Designing a minibinder for a Nif11 domain-containing protein

The starting design is a helical minibinder that rests mainly on its third helix, with its first helix adding polar contacts. Its target is a Nif11 domain-containing protein from Nostocales. All structures and outcomes here are computed predictions, not laboratory measurements.

Target sequence: MYSKEIEEFFHTQLVKYGVDYQRAAQVAHILASGKPDELLSEKEIQIAEEVCREWLRQYKRYKHLTSLLREHKRL

Starting binder: MLSEKELQELADSFAESVPEAIESGDKEELEELKKAYEEFEEEVEEYEEENGKDLPREEAIGIIAIDMADDYLEENN

The two are predicted to dock like this:
Amino acid sequence: MYSKEIEEFFHTQLVKYGVDYQRAAQVAHILASGKPDELLSEKEIQIAEEVCREWLRQYKRYKHLTSLLREHKRL
Amino acid sequence: MLSEKELQELADSFAESVPEAIESGDKEELEELKKAYEEFEEEVEEYEEENGKDLPREEAIGIIAIDMADDYLEENN
């Protein structure tokens, strides 16, 4: 089921970890649509995969760096 | 091993179910969804290894949904 609340949530999370604001808005809409791949264009699928892959790379890097900083910063 | 389509359907289910459970304040459902996510994550990793193909949409959706559940449970325990 499509919801503006879910779309806004995806958009916020994508931007939080380094995805460009405009691209994040486009992909958040695609992800929140709930459409199966048969109903998406090849371009929509490609953009969504590319953005999610970029987001995952940044998310995992931030998680790794945060773990290292927590270890160093321990009082 | 689950298919790509099945994993996509599970990811979409997390994206719908977690916000709904938060709206209803259903902490027990959120804990159950977190347990189900652990199995889902293992299935995604297995699929990627066996097929030499990543599933970035499914993985990202699952992580985002579970982070939302964790944040809610931490604030409302």

The binder's Pro56, Ala60, Ile61, Ile63, Ile64 and Met68 cover a largely hydrophobic target surface that includes Phe9, Phe10, Leu31, Cys52 and Trp55. Binder Arg57 forms salt bridges with target Asp37 and Glu49. Each trial mutates the baseline, the best binder so far.

Problem: What do A15Y in helix 1 and R57F in helix 3 do?

Solution: They are predicted to destabilize the complex greatly, leaving no reliable binding mode. Ala15 only grazes target Ile6 and Phe10, so tyrosine may crowd them, while phenylalanine cannot make Arg57's salt bridges. Either could be responsible.

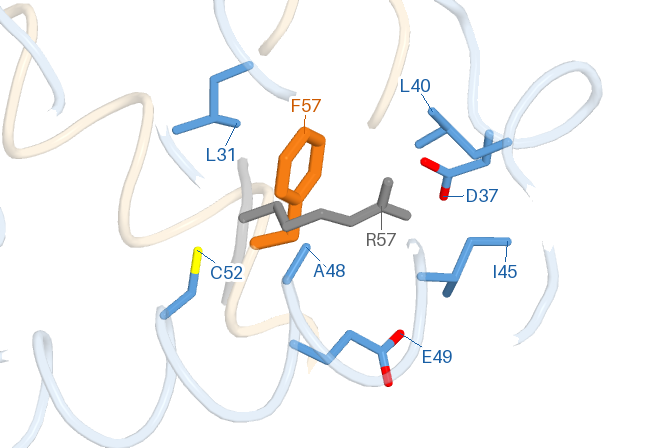
R57F beside target Leu31, Asp37, Glu49 and Cys52, with the old side chain gray, the new one orange and target residues blue. Throughout, dashed lines are the polar contacts of just the one model drawn; the description keeps to bonds found in a majority of the models.

Problem: How do D54E in the loop and A60G in helix 3 fare?

Solution: Predicted affinity is much lower, and the binder's placement becomes uncertain. Glutamate keeps the charge that pairs Asp54 with target Arg53. Glycine removes a methyl group lying against target Cys52, Trp55 and Leu56 and tends to loosen helices, making it the likelier cause.

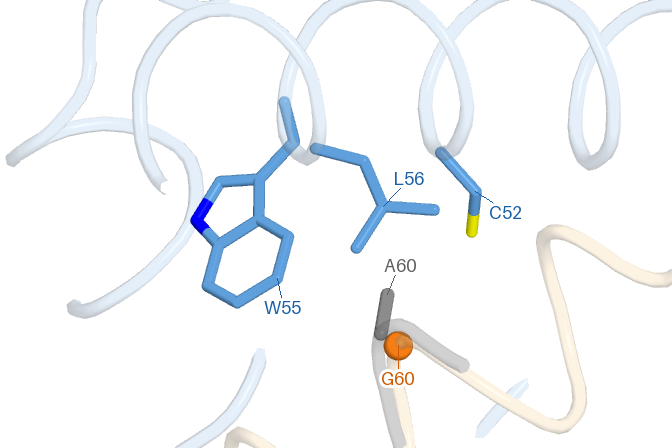
A60G with target Cys52, Trp55 and Leu56.

Problem: What follows from K5R and A15Q, both in helix 1?

Solution: The prediction is essentially unchanged. Gln15 lies against target Phe10 and hydrogen-bonds to the Leu31 backbone, but Arg5 lacks Lys5's salt bridge to target Glu38. Binder Asp67 also loses its hydrogen bond to target Tyr59.

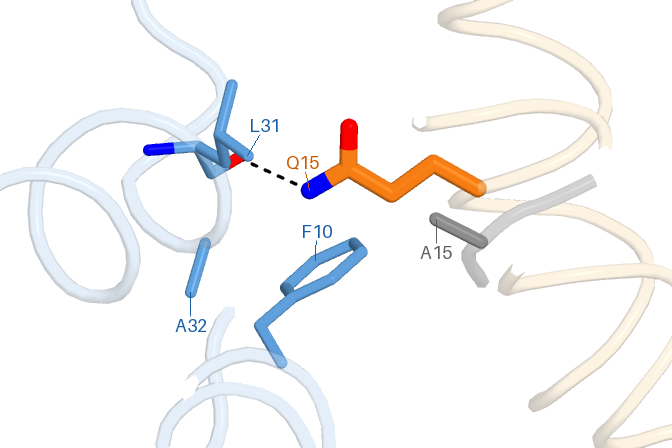
A15Q with target Phe10, Leu31 and Ala32.

Problem: What happens with D54L and R57M?

Solution: The modelled interface deteriorates. Leu54 merely brushes target Arg53. Met57 still touches target Ala48, Glu49 and Cys52 but leaves Leu31. Both positions lose their salt bridges, a plausible cost on this charged patch.

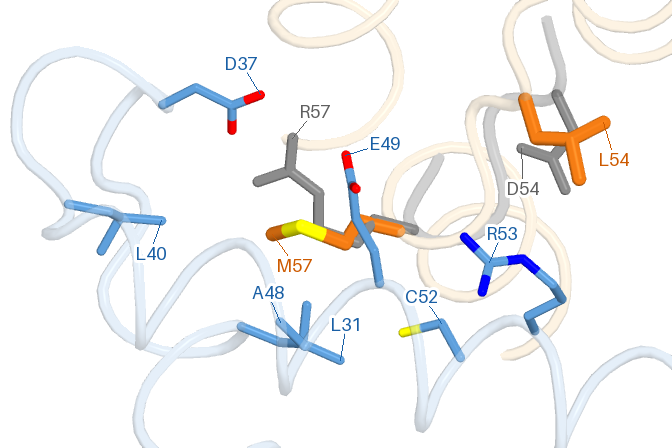
R57M and D54L with target Asp37, Glu49, Cys52 and Arg53.

Problem: What does K5R do alone?

Solution: It comes out level in the prediction. The bridge to target Glu38 disappears with no lasting replacement, suggesting that it contributes little.

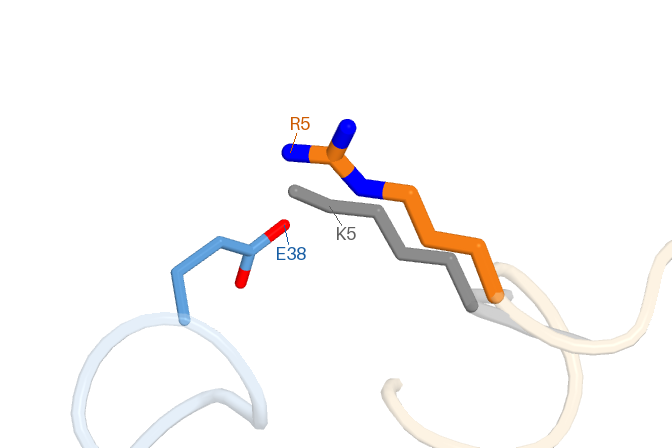
K5R with target Glu38.

Problem: How does E4I in helix 1 compare?

Solution: Predicted affinity stays about the same. Isoleucine removes a negative charge near target Glu49 but finds no steady partner, so that repulsion is probably weak.

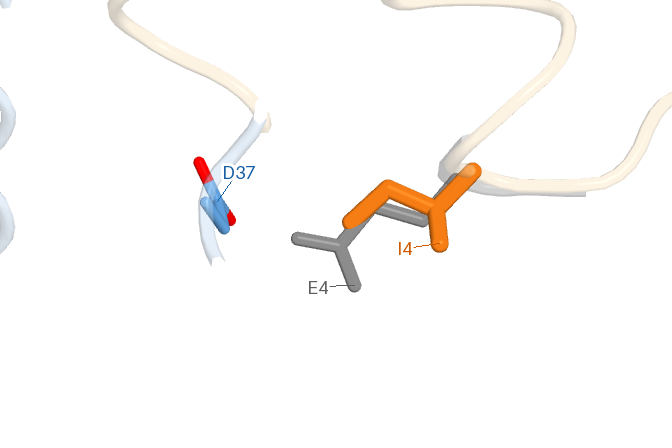
E4I with target Asp37.

Problem: What comes of P56K and R57K in helix 3?

Solution: The pair is computed to be strongly unfavorable. Lys56 touches target Cys52, Arg53 and Leu56, and Lys57 keeps the bridge to Asp37. Both make backbone hydrogen bonds with target Glu49, but its salt bridge is gone. Binder Glu58 now sits near both target acids, which may add repulsion.

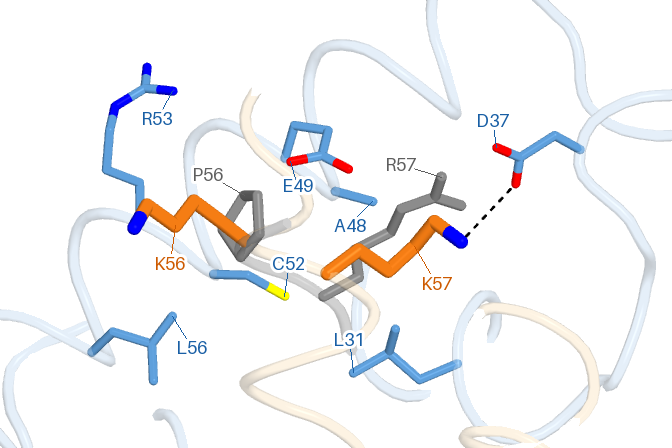
R57K and P56K with target Asp37, Glu49, Cys52 and Arg53.

Problem: What is the effect of R57N and A60S?

Solution: The variant comes out far behind in the prediction, with no dependable placement. Asparagine lacks arginine's reach and charge, and serine brings a hydroxyl to a hydrophobic contact with target Cys52, Trp55 and Leu56. Both may contribute.

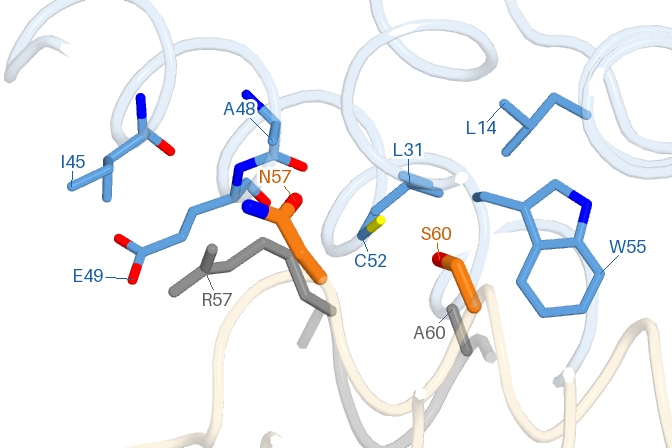
R57N and A60S, with the variant laid onto the earlier design's pose, near target Leu31, Glu49, Cys52 and Trp55.

Problem: How does helix 3 respond to P56Y and M68K?

Solution: The modelled interface deteriorates sharply, and no trustworthy pose remains. Pro56 had lain against target Glu49, Cys52 and Arg53, and Met68 against Phe9. Without new contacts to inspect, the cause is unresolved.

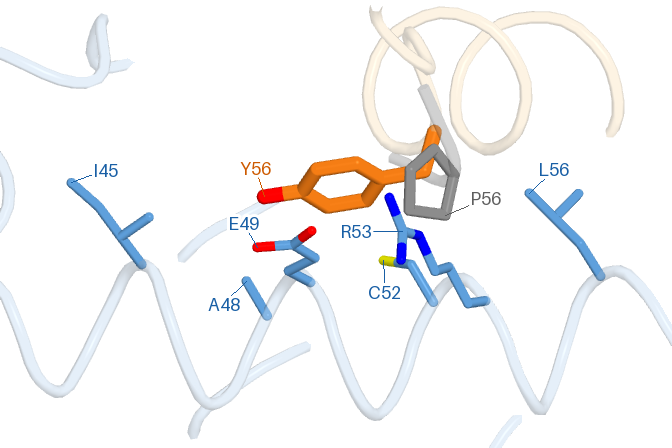
P56Y with target Glu49, Cys52 and Arg53.

Problem: What about E20L in helix 1 with I61L in helix 3?

Solution: The pair is computed to be neutral. Leu20 settles against target Met1, which Glu20 only skimmed. Leu61 keeps isoleucine's contacts with target Phe10 and Leu31, so either aliphatic shape seems to fit.

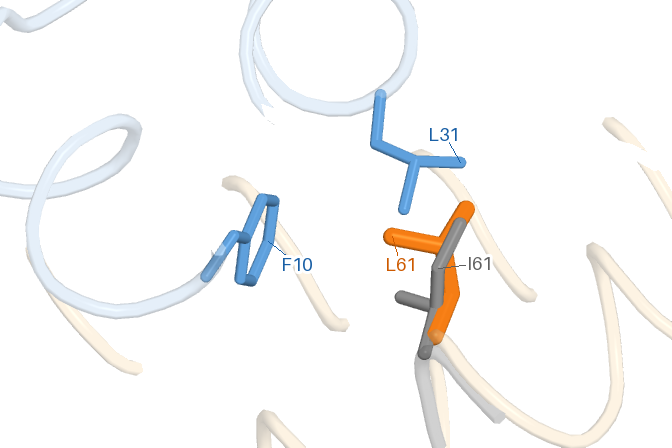
I61L with target Phe10 and Leu31.

Problem: What do D12M and P19Y in helix 1 bring?

Solution: They are predicted to stabilize the complex, and both join the baseline. Asp12 had no steady partner, whereas Met12 reaches target Phe10 and Leu31. Tyr19 lies against target Glu5 and Ile6, where proline barely reached Ile6. Binder Asp71 also gains a bridge to target Lys16. Broader hydrophobic coverage probably helps, though neither mutation is tested alone.

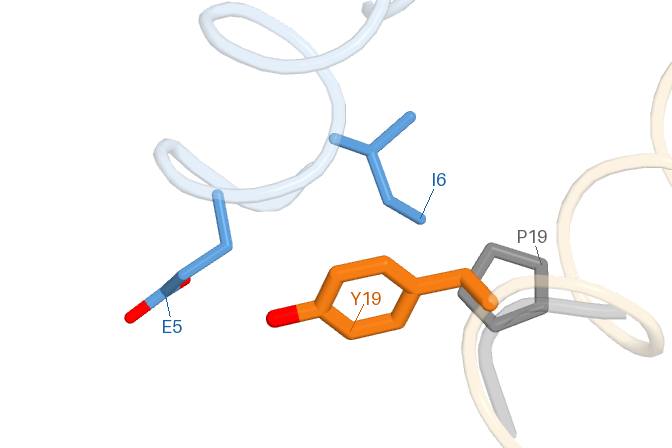
P19Y with target Glu5 and Ile6.

Problem: What does P56W change?

Solution: Predicted affinity is higher, and Trp56 is carried forward. It keeps proline's contacts with target Glu49, Cys52 and Arg53 and adds Ala48, taking over some of binder Arg57's packing. The broad ring plausibly covers this helix face better. Binder Asp67 also gains contacts with target Lys16 and Tyr17.

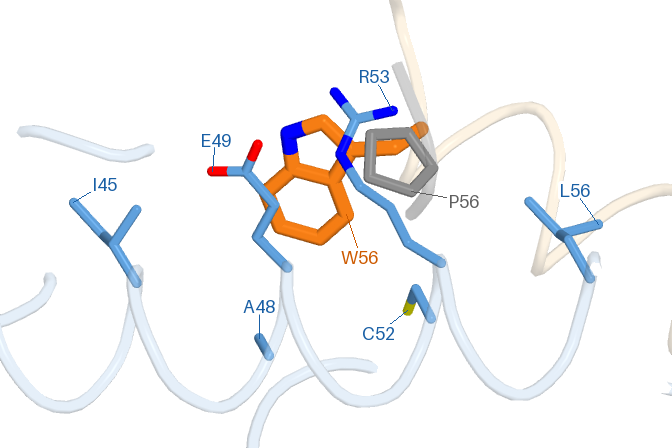
P56W with target Ala48, Glu49, Cys52 and Arg53.

Problem: How do Y19H and E74F, late in helix 3, perform?

Solution: The modelled interface holds about steady, so the baseline stays. His19 touches target Glu5, Ile6 and Phe9, as Tyr19 does in this baseline. Phe74 gives up Glu74's bridge to target Arg70 at no apparent cost.

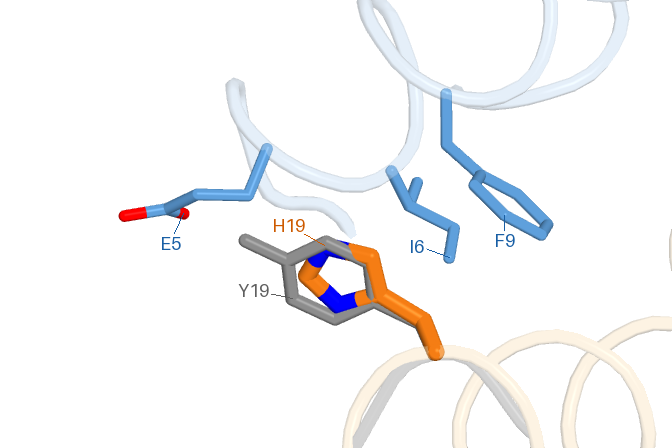
Y19H with target Glu5, Ile6 and Phe9.

Problem: What if those positions take Y19R and E74K?

Solution: This variant comes out ahead in the prediction and becomes the baseline. Arg19 keeps the same three partners, Lys74 trades the bridge for a like charge near target Arg70, and binder Met68 gains target Thr12. Arginine might complement target Glu5, but no salt bridge appears, and the contacts leave the gain largely unexplained.

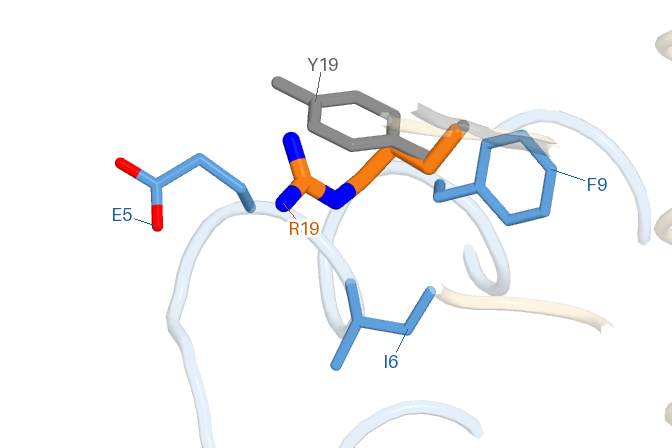
Y19R with target Glu5, Ile6 and Phe9.

Problem: What is the result of W56M?

Solution: It is predicted to destabilize the complex. Of tryptophan's four partners, methionine retains only target Arg53, and binder Asp54 loses its bridge to that residue. Binder Arg57 recovers contacts with target Ala48, Glu49 and Cys52, apparently without making up for the ring.

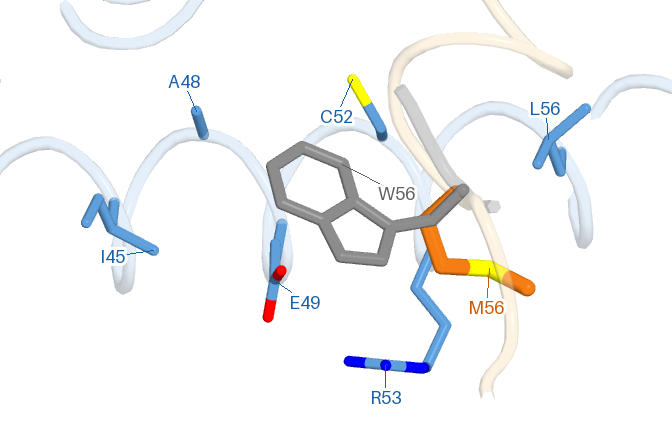
W56M with target Ala48, Glu49, Cys52 and Arg53.

Problem: How does K5R behave alongside M68R?

Solution: The modelled interface improves, and both mutations are kept. Lys5 has no steady partner in this baseline, whereas Arg5 touches target Pro36 and hydrogen-bonds to the Gly34 backbone. Arg68 keeps methionine's contacts with target Phe9 and Gln13 but loses Thr12. K5R was neutral earlier, yet its new contacts mean the credit cannot go to M68R alone.

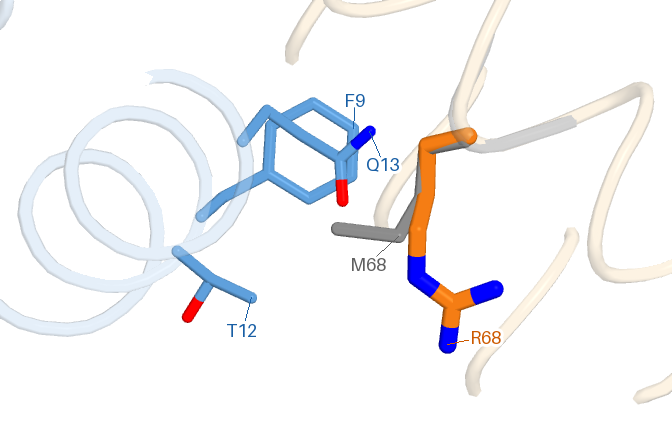
M68R with target Phe9, Thr12 and Gln13.

Problem: What do W56Y and K74E do together?

Solution: Predicted affinity is lower. Tyr56, like Met56, keeps only target Arg53, while neither residue at position 74 has a steady partner. Lost tryptophan packing is the likelier explanation.

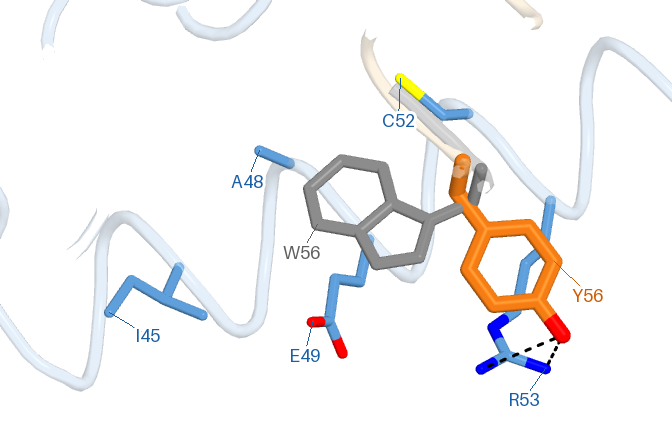
W56Y with target Ala48, Glu49, Cys52 and Arg53.

The best design overall carries K5R, D12M, P19R, P56W, M68R and E74K. Its predicted affinity is much higher than the starting design's, and its interface is modelled with confidence.

Final binder: MLSERELQELAMSFAESVREAIESGDKEELEELKKAYEEFEEEVEEYEEENGKDLWREEAIGIIAIDRADDYLKENN

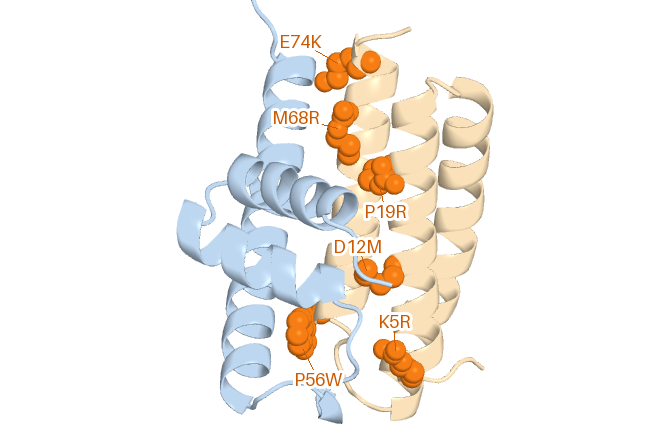
The whole final complex, with the target pale blue, the binder pale orange and side chains that differ from the start as orange spheres.

For this target, the predictions favor a hydrophobic center with polar edges. Binder Met12, Ile61 and Ile64 gather around target Phe10, and leucine also appears acceptable at 61. Ala60 and Ile63 meet the target helix bearing Cys52, Trp55 and Leu56. Position 56 does best with tryptophan spanning target Ala48 to Arg53, and methionine and tyrosine fall short.

At the edges, the favored binder pairs Arg57 with target Asp37, Asp54 with Arg53, and Asp67 and Asp71 with Lys16. Arginines at binder positions 19 and 68 lie against target Phe9, and Arg5 meets the target loop at Gly34, though each entered with a second mutation. The predictions argue against replacing Arg57 or putting glycine or serine at 60, with the caution that these changes too were tried only in pairs.